Swapping residues in a minibinder against a cyanobacterial NTF2 family protein

The binder covers a surface formed by two helical stretches and the neighbouring loops and strands of its target, a nuclear transport factor 2 (NTF2) family protein from Cyanophyceae. The surface is mostly aromatic and aliphatic, with a pair of acidic side chains on one helix.

Target sequence: MVPKDMLEHTTVSIEGVDNATVIRYMDDMNANDFDALIELFAPDGAMHPPFQKPIVGKEAILQFLQEDCKNLKVVPESGVEEPAEEGFEQFRVKGKVYSPWLNAWVNVAWRFSLNLEGKISLVAIEVIASPKELLKFVS

Starting binder, a 76-residue minibinder: SREEKEREIRQIIRKFKERFEKRPAFPSQIIFAEEVFKIIAREVFGLSDEEVERFLEEFERAIREGIEKHRRRAAQ

Structure prediction before any mutation:
Amino acid sequence: MVPKDMLEHTTVSIEGVDNATVIRYMDDMNANDFDALIELFAPDGAMHPPFQKPIVGKEAILQFLQEDCKNLKVVPESGVEEPAEEGFEQFRVKGKVYSPWLNAWVNVAWRFSLNLEGKISLVAIEVIASPKELLKFVS
Amino acid sequence: SREEKEREIRQIIRKFKERFEKRPAFPSQIIFAEEVFKIIAREVFGLSDEEVERFLEEFERAIREGIEKHRRRAAQ
Repeated sequence: MVPKDMLEHTTVSIEGVDNATVIRYMDDMNANDFDALIELFAPDGAMHPPFQKPIVGKEAILQFLQEDCKNLKVVPESGVEEPAEEGFEQFRVKGKVYSPWLNAWVNVAWRFSLNLEGKISLVAIEVIASPKELLKFVS
Repeated sequence: SREEKEREIRQIIRKFKERFEKRPAFPSQIIFAEEVFKIIAREVFGLSDEEVERFLEEFERAIREGIEKHRRRAAQ
């Protein structure tokens, strides 16, 4: 077991967003620490990847992370807090993701919905690409 | 021309097949690939719904062949 002080943190910086859960999500994703990442989710929380139905519940999300997000690199760049229902926080973050499967950097937006305890109720990921840009990834 | 368009579409299908030949296939990646292919076919090549369905059948066969080839190599 590696002592905590030997795990040098690489903490992302997101212009416009300093929410701890959002930052930890990005750091844990980059570390491929999916056990830590899943603890950021509410018990009934959901992850909504591009082009797919939402994945609900920690067990299903953890499986998706282990299968699809291994060796992803996420580079959040900027974001804003969005209006949300009373008792919730919502953030939209823009940046890019390196996908080993595509062997490409893809522009994305994350939308985080956090509950009163600061846990993720939903994180939705949108690919920001025109159809012609999508063609370039597969050409 | 129509022939050139179909050739380009089949080249795209081959490139997706090659990706699945080289890597394990997870259900979410297959879904992602199918949805991206449909967007390209409709929005870049202007295919009708019937044409998209026909090429999607070719796409799905090619993906299965790529996955099978990967599995055979992994079993060695």

Every structure and binding effect here is computed, not measured. Each design makes one or more swaps in the baseline, meaning the best binder so far.

Design 1. In the binder's second helix, Ile31 grazes the target's Phe51 and Gln52, Phe32 rests on its Phe51, Trp101 and Leu102, and Ile39 on its Phe51, Pro131 and Leu134. Would replacing the baseline with I31W/F32L/I39T improve predicted binding? Result: No, it is a large setback. No reliable bound arrangement emerges, so new contacts cannot be described. Shrinking two hydrophobic side chains while enlarging a third may spoil the fit around the target's Phe51, but no single swap can be blamed.

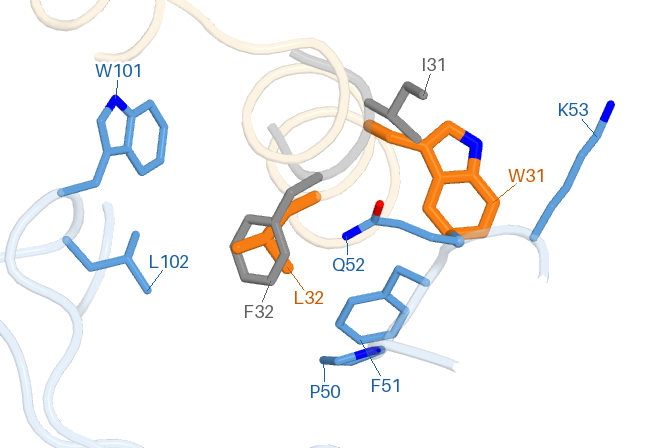
F32L/I31W near the target's Phe51, Gln52, Trp101 and Leu102, with old side chains gray, new ones orange and target residues blue. Only one of the repeated predictions is pictured each time, with dashes for its possible hydrogen bonds; a bond that most other predictions lack is treated as absent in the text.

Design 2. Phe26, in the loop between the binder's first two helices, lies against the target's Glu67. Does modelled binding survive F26P intact? Result: Yes, and it improves, so this becomes the baseline. Pro26 meets the target's Asp68 and Trp101, and the binder's Ser28 adds packing and a backbone hydrogen bond to that Asp68. The binder's Val36 reaches the target's Leu134, while its Phe32 leaves the target's Trp101. Proline restricts the backbone and probably holds the loop in a shape that suits this site.

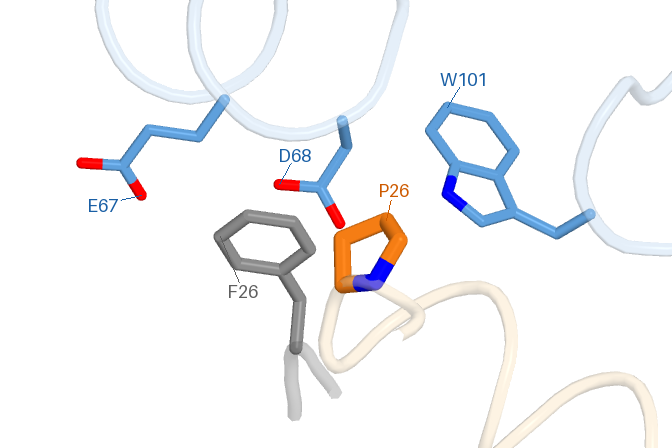
F26P beside the target's Glu67, Asp68 and Trp101.

Design 3. The binder's Phe16, in the first helix, touches the target's Val138, and its Pro26 touches Asp68 and Trp101. Its Ser28 packs against the target's Phe64 and Asp68 and hydrogen-bonds to the latter. What is the expected outcome of F16W/P26L/S28I? Result: Probably diminished binding. Trp16 adds the target's Trp101, but Leu26 only brushes its Glu67 and Asp68, and Ile28 keeps the packing without the hydrogen bonds. Losing both a rigid loop residue and a polar partner for the acid is a plausible cause.

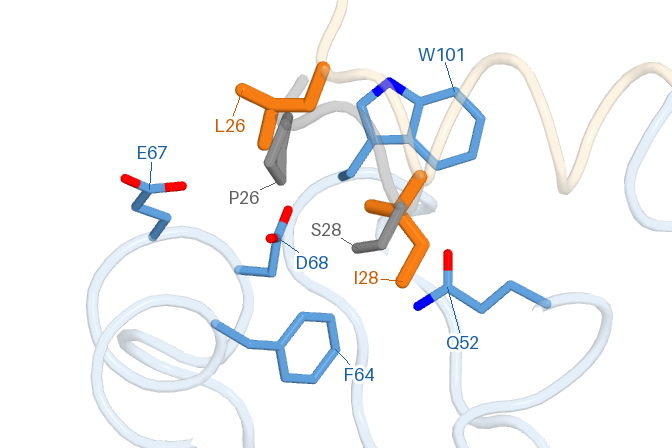
S28I/P26L with the target's Phe64, Glu67, Asp68 and Trp101.

Design 4. The binder's Phe16 contacts only the target's Val138. Can F16W alone be regarded as beneficial for predicted binding? Result: No, it is inconsequential, and the baseline stays. Trp16 adds the target's Leu102 and a hydrogen bond to its Val138 backbone, while the binder's Ile12 shifts from the target's Leu135 to Val138. Either aromatic ring seems adequate, which points to the two loop-region swaps as the likelier trouble in design 3.

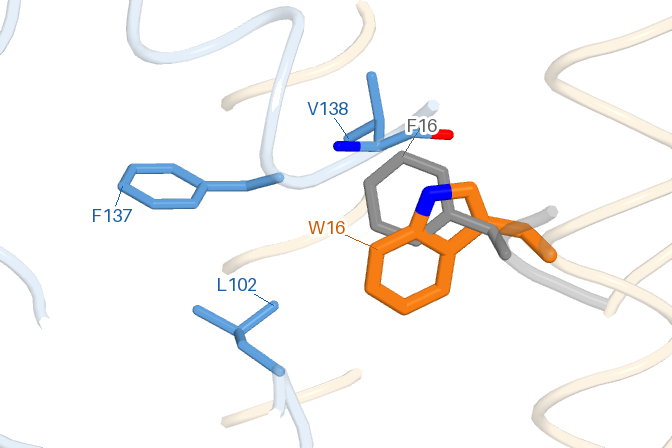
F16W near the target's Leu102, Phe137 and Val138.

Design 5. Arg23, in the binder's loop, leans on the target's Trp101 and hydrogen-bonds to its Pro100 backbone. Would R23A hurt the binder's modelled grip? Result: No, binding should hold steady, and the baseline is kept. Ala23 makes no lasting contact with the target. Arginine's contacts may be worth little more than the cost of immobilizing its long, flexible side chain.

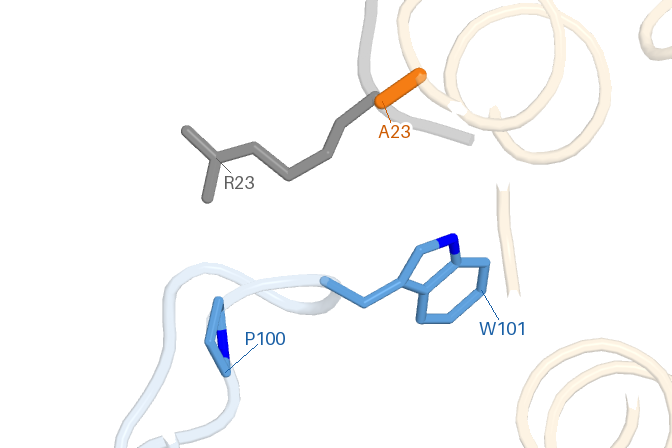
R23A beside the target's Pro100 and Trp101.

Design 6. The binder's Pro26 sits against the target's Asp68 and Trp101. Would trading the baseline for P26H improve predicted binding? Result: No, it is a setback. His26 packs against and hydrogen-bonds to the target's Glu67 and Asp68, but leaves its Trp101, and the binder's Ser28 loses the contacts it gained with proline. Loop shape appears to matter more here than extra polar bonds.

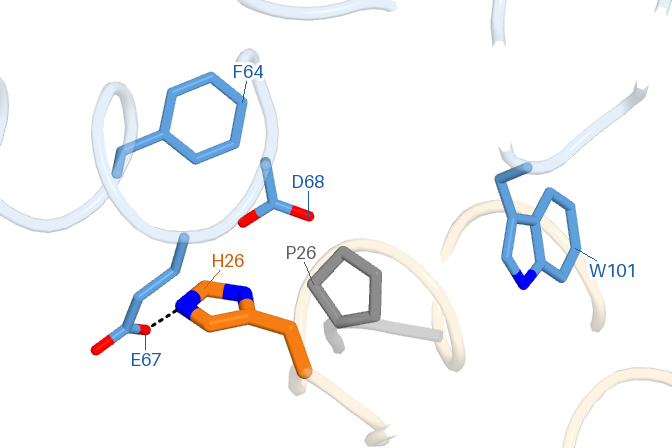
P26H with the target's Phe64, Glu67, Asp68 and Trp101.

Design 7. The binder's Arg23 touches the target's Pro100 and Trp101. In its second helix, Gln29 meets the target's Trp101, and Phe32 the target's Phe51 and Leu102. Does computed binding survive R23A/Q29M/F32W intact? Result: Yes, and it improves, so all three swaps enter the baseline. Ala23 just grazes the target's Trp101, Met29 spans its Trp101 and Leu102, and Trp32 keeps the old partners with a larger ring. R23A alone is neutral, so fuller hydrophobic packing at 29, 32 or both is the likely reason.

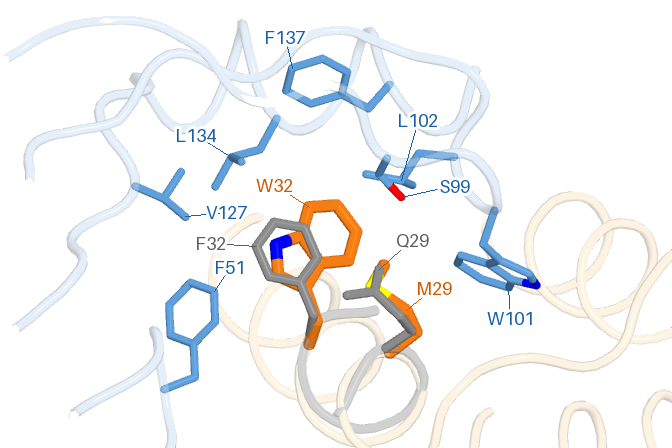
F32W/Q29M among the target's Phe51, Trp101, Leu102 and Phe137.

Design 8. Along the binder's second helix, Glu35, Val36 and Ile39 all touch the target's Phe51. Val36 also reaches the target's Leu134, and Ile39 its Pro131 and Leu134. What is the expected outcome of E35I/V36M/I39L? Result: Probably diminished binding. Ile35 stays on the target's Phe51, but Met36 now meets its Leu134 and Phe137, and Leu39 retains only its Leu134. The binder's Trp32 also loses the target's Leu102. All three new side chains are hydrophobic, so a poorer match in shape may be responsible.

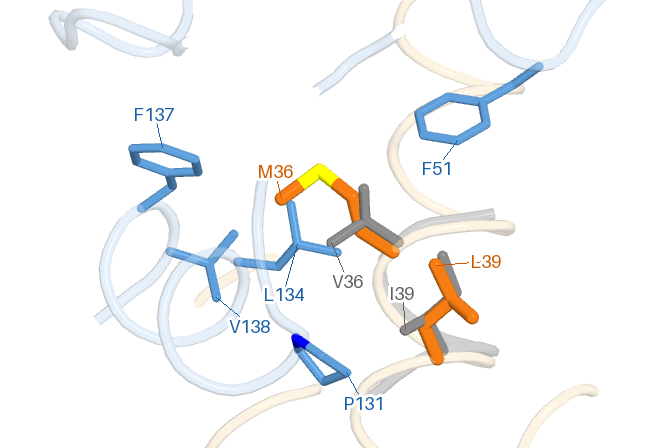
V36M/I39L near the target's Phe51, Pro131, Leu134 and Phe137.

Design 9. The binder's loop residue Ala25 touches the target's Trp101, its Met29 touches Trp101 and Leu102, and its Ile40, in the second helix, touches Leu134 and Leu135. Can A25F/M29W/I40F be regarded as beneficial for modelled binding? Result: No, it is strongly detrimental. Each ring gains target partners: Leu102 for Phe25, Val138 for Phe40, and Leu72, Ser99 and the Asp68 backbone for Trp29. Yet the binder's Arg19 and Phe20 stop packing on the target's Trp101, suggesting that the combined bulk displaces the first helix.

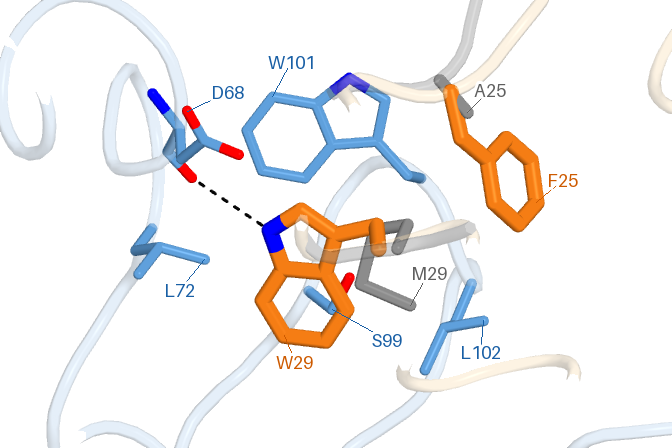
M29W/A25F with the target's Asp68, Leu72, Ser99, Trp101 and Leu102.

Design 10. Ile12, in the binder's first helix, rests on the target's Leu135, while Ala25 and Met29 flank the target's Trp101, with Met29 also reaching its Leu102. Would I12F/A25V/M29F hurt the predicted grip? Result: Yes, it would weaken it greatly. Phe12 adds the target's Val138, Val25 keeps its Trp101, and Phe29 loses its Leu102. The binder's Ser28, Ile31 and Val36 each shed a contact. As in design 9, crowding around the target's Trp101 is possible, though no swap is isolated.

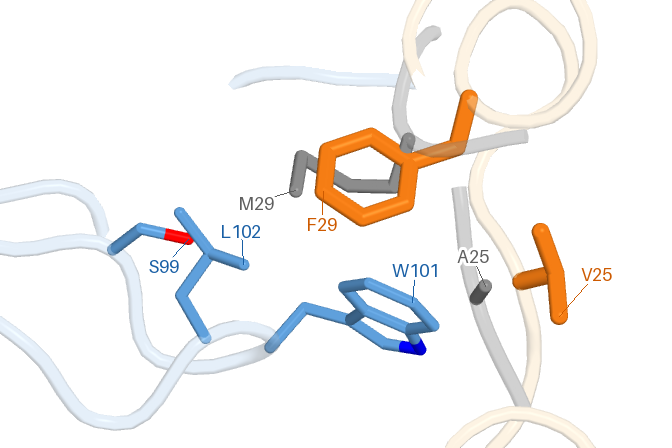
M29F/A25V near the target's Ser99, Trp101 and Leu102.

Design 11. Phe20, in the binder's first helix, lies against the target's Trp101. Would moving from the baseline to F20I improve computed binding? Result: No, it is a setback. Ile20 touches the same tryptophan and nearby binder residues even gain contacts, so the contacts do not explain the loss. A flat ring may simply fit better than a branched chain.

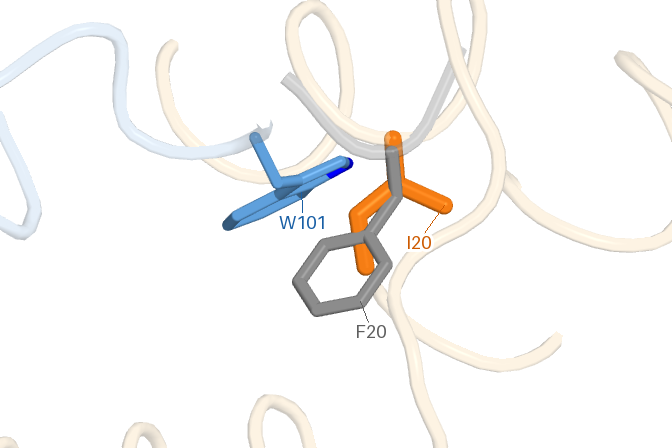
F20I beside the target's Trp101.

Design 12. Asp49, in the binder's third helix, has no persistent contact with the target. Does predicted binding survive D49E intact? Result: Yes, intact but no better, so the baseline stands. Glu49 also stays clear of the target, and keeping the same charge away from the interface would be expected to matter little.

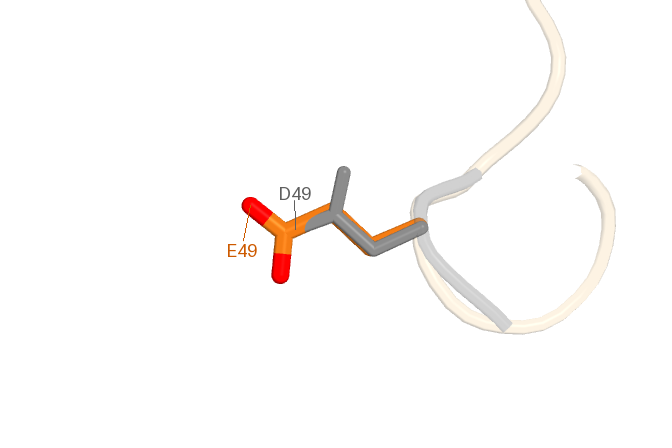
D49E, with no target residue close enough to draw.

Design 13. The binder's Ile40 nestles against the target's Leu134 and Leu135. What is the expected outcome of I40Q? Result: Probably much diminished binding. Gln40 still touches both leucines and adds a hydrogen bond to the target's Pro131 backbone. That bond apparently cannot repay the cost of placing a polar amide against a greasy patch.

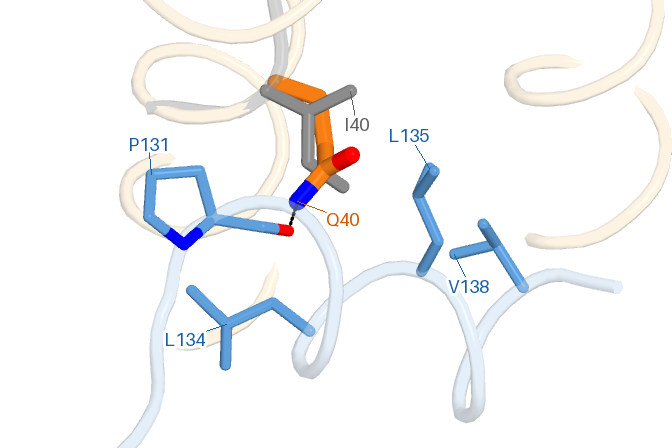
I40Q with the target's Pro131, Leu134, Leu135 and Val138.

Design 14. The binder's Phe16 still touches only the target's Val138, but the baseline now carries the swaps from design 7. Can F16W be regarded as beneficial for modelled binding in this setting? Result: No, it is inconsequential and is not adopted. Trp16 adds the target's Trp101 and Leu102, while the binder's Ser28 and Val44 lose packing on the target's Asp68 and Lys132, respectively. Gains and losses may cancel.

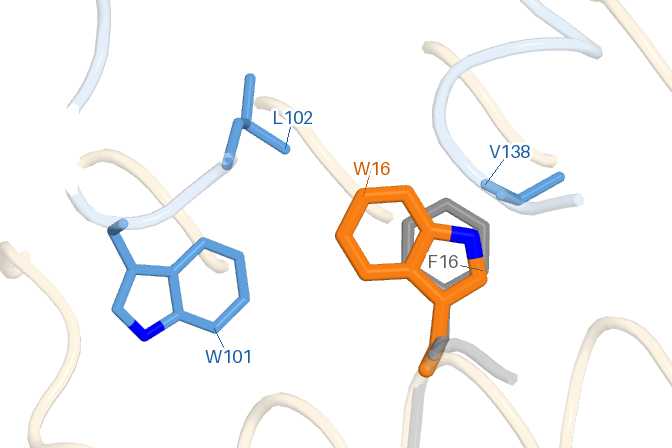
F16W near the target's Trp101, Leu102 and Val138.

Design 15. Glu43, late in the binder's second helix, touches the target's Pro131. Would E43F hurt the computed grip? Result: No, binding should hold steady, and the baseline is unchanged. Phe43 meets the same proline and nothing more. That such different side chains perform alike suggests an undemanding position at the rim.

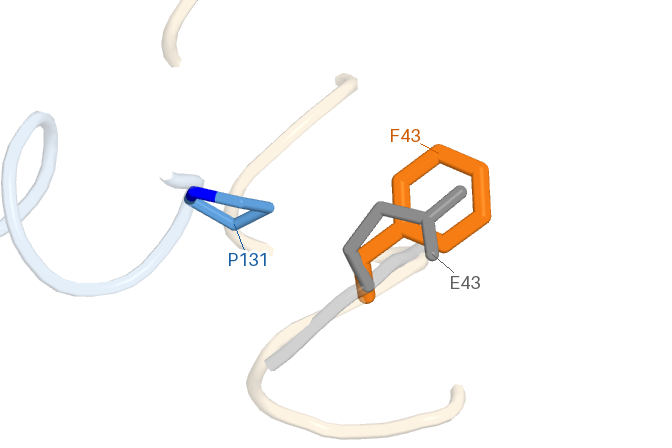
E43F beside the target's Pro131.

Design 16. Arg19, in the binder's first helix, packs against the target's Trp101 and hydrogen-bonds to the backbone of its Leu102 and Phe137. Would exchanging the baseline for R19M improve predicted binding? Result: Yes, it is an improvement and becomes the baseline. Met19 keeps the tryptophan contact without the hydrogen bonds, and the binder's Lys15 gains the target's Val138. Methionine may offer similar packing without the cost of partly burying a charge.

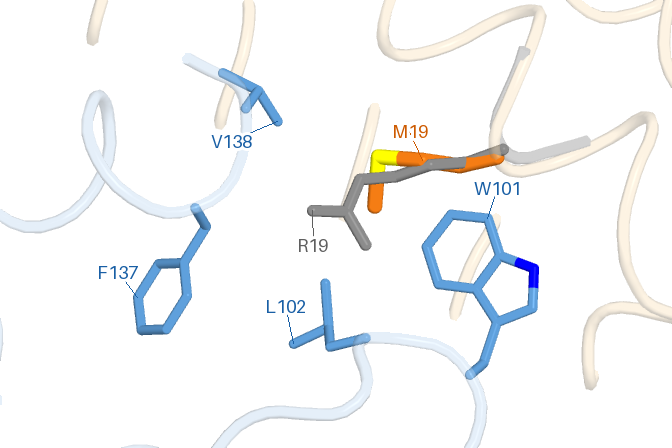
R19M with the target's Trp101, Leu102, Phe137 and Val138.

The best binder overall is design 16, carrying R19M/R23A/F26P/Q29M/F32W. It is predicted to bind far better than the starting binder, with a confidently modelled interface.

Final binder: SREEKEREIRQIIRKFKEMFEKAPAPPSMIIWAEEVFKIIAREVFGLSDEEVERFLEEFERAIREGIEKHRRRAAQ

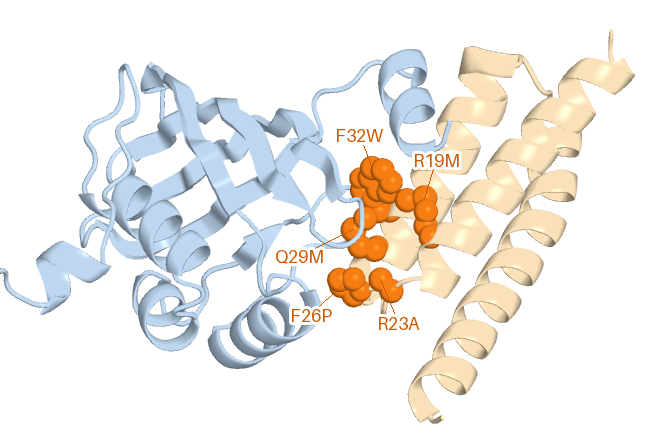
The whole final complex, with the target pale blue, the binder pale orange and side chains that differ from the start as orange spheres.

The predictions favor a snug hydrophobic surround for the target's Trp101 and Leu102: methionine at binder position 19, phenylalanine at 20, and the jointly introduced Met29 and Trp32. In the loop they favor proline at 26, with Ser28 hydrogen-bonding to the target's Asp68. Along the second helix they favor keeping Val36, Ile39 and Ile40 against the target's patch of Phe51, Pro131, Leu134 and Leu135, although only position 40 is tested alone. Binder positions 16, 23, 43 and 49 tolerate the swaps tried.

The models argue against a polar amide at 40, combinations that enlarge both 25 and 29, and giving up proline at 26. Extra contacts and hydrogen bonds are no guarantee of better predicted binding, and this target appears to reward nonpolar side chains of the right size and shape, beside a loop that holds its form.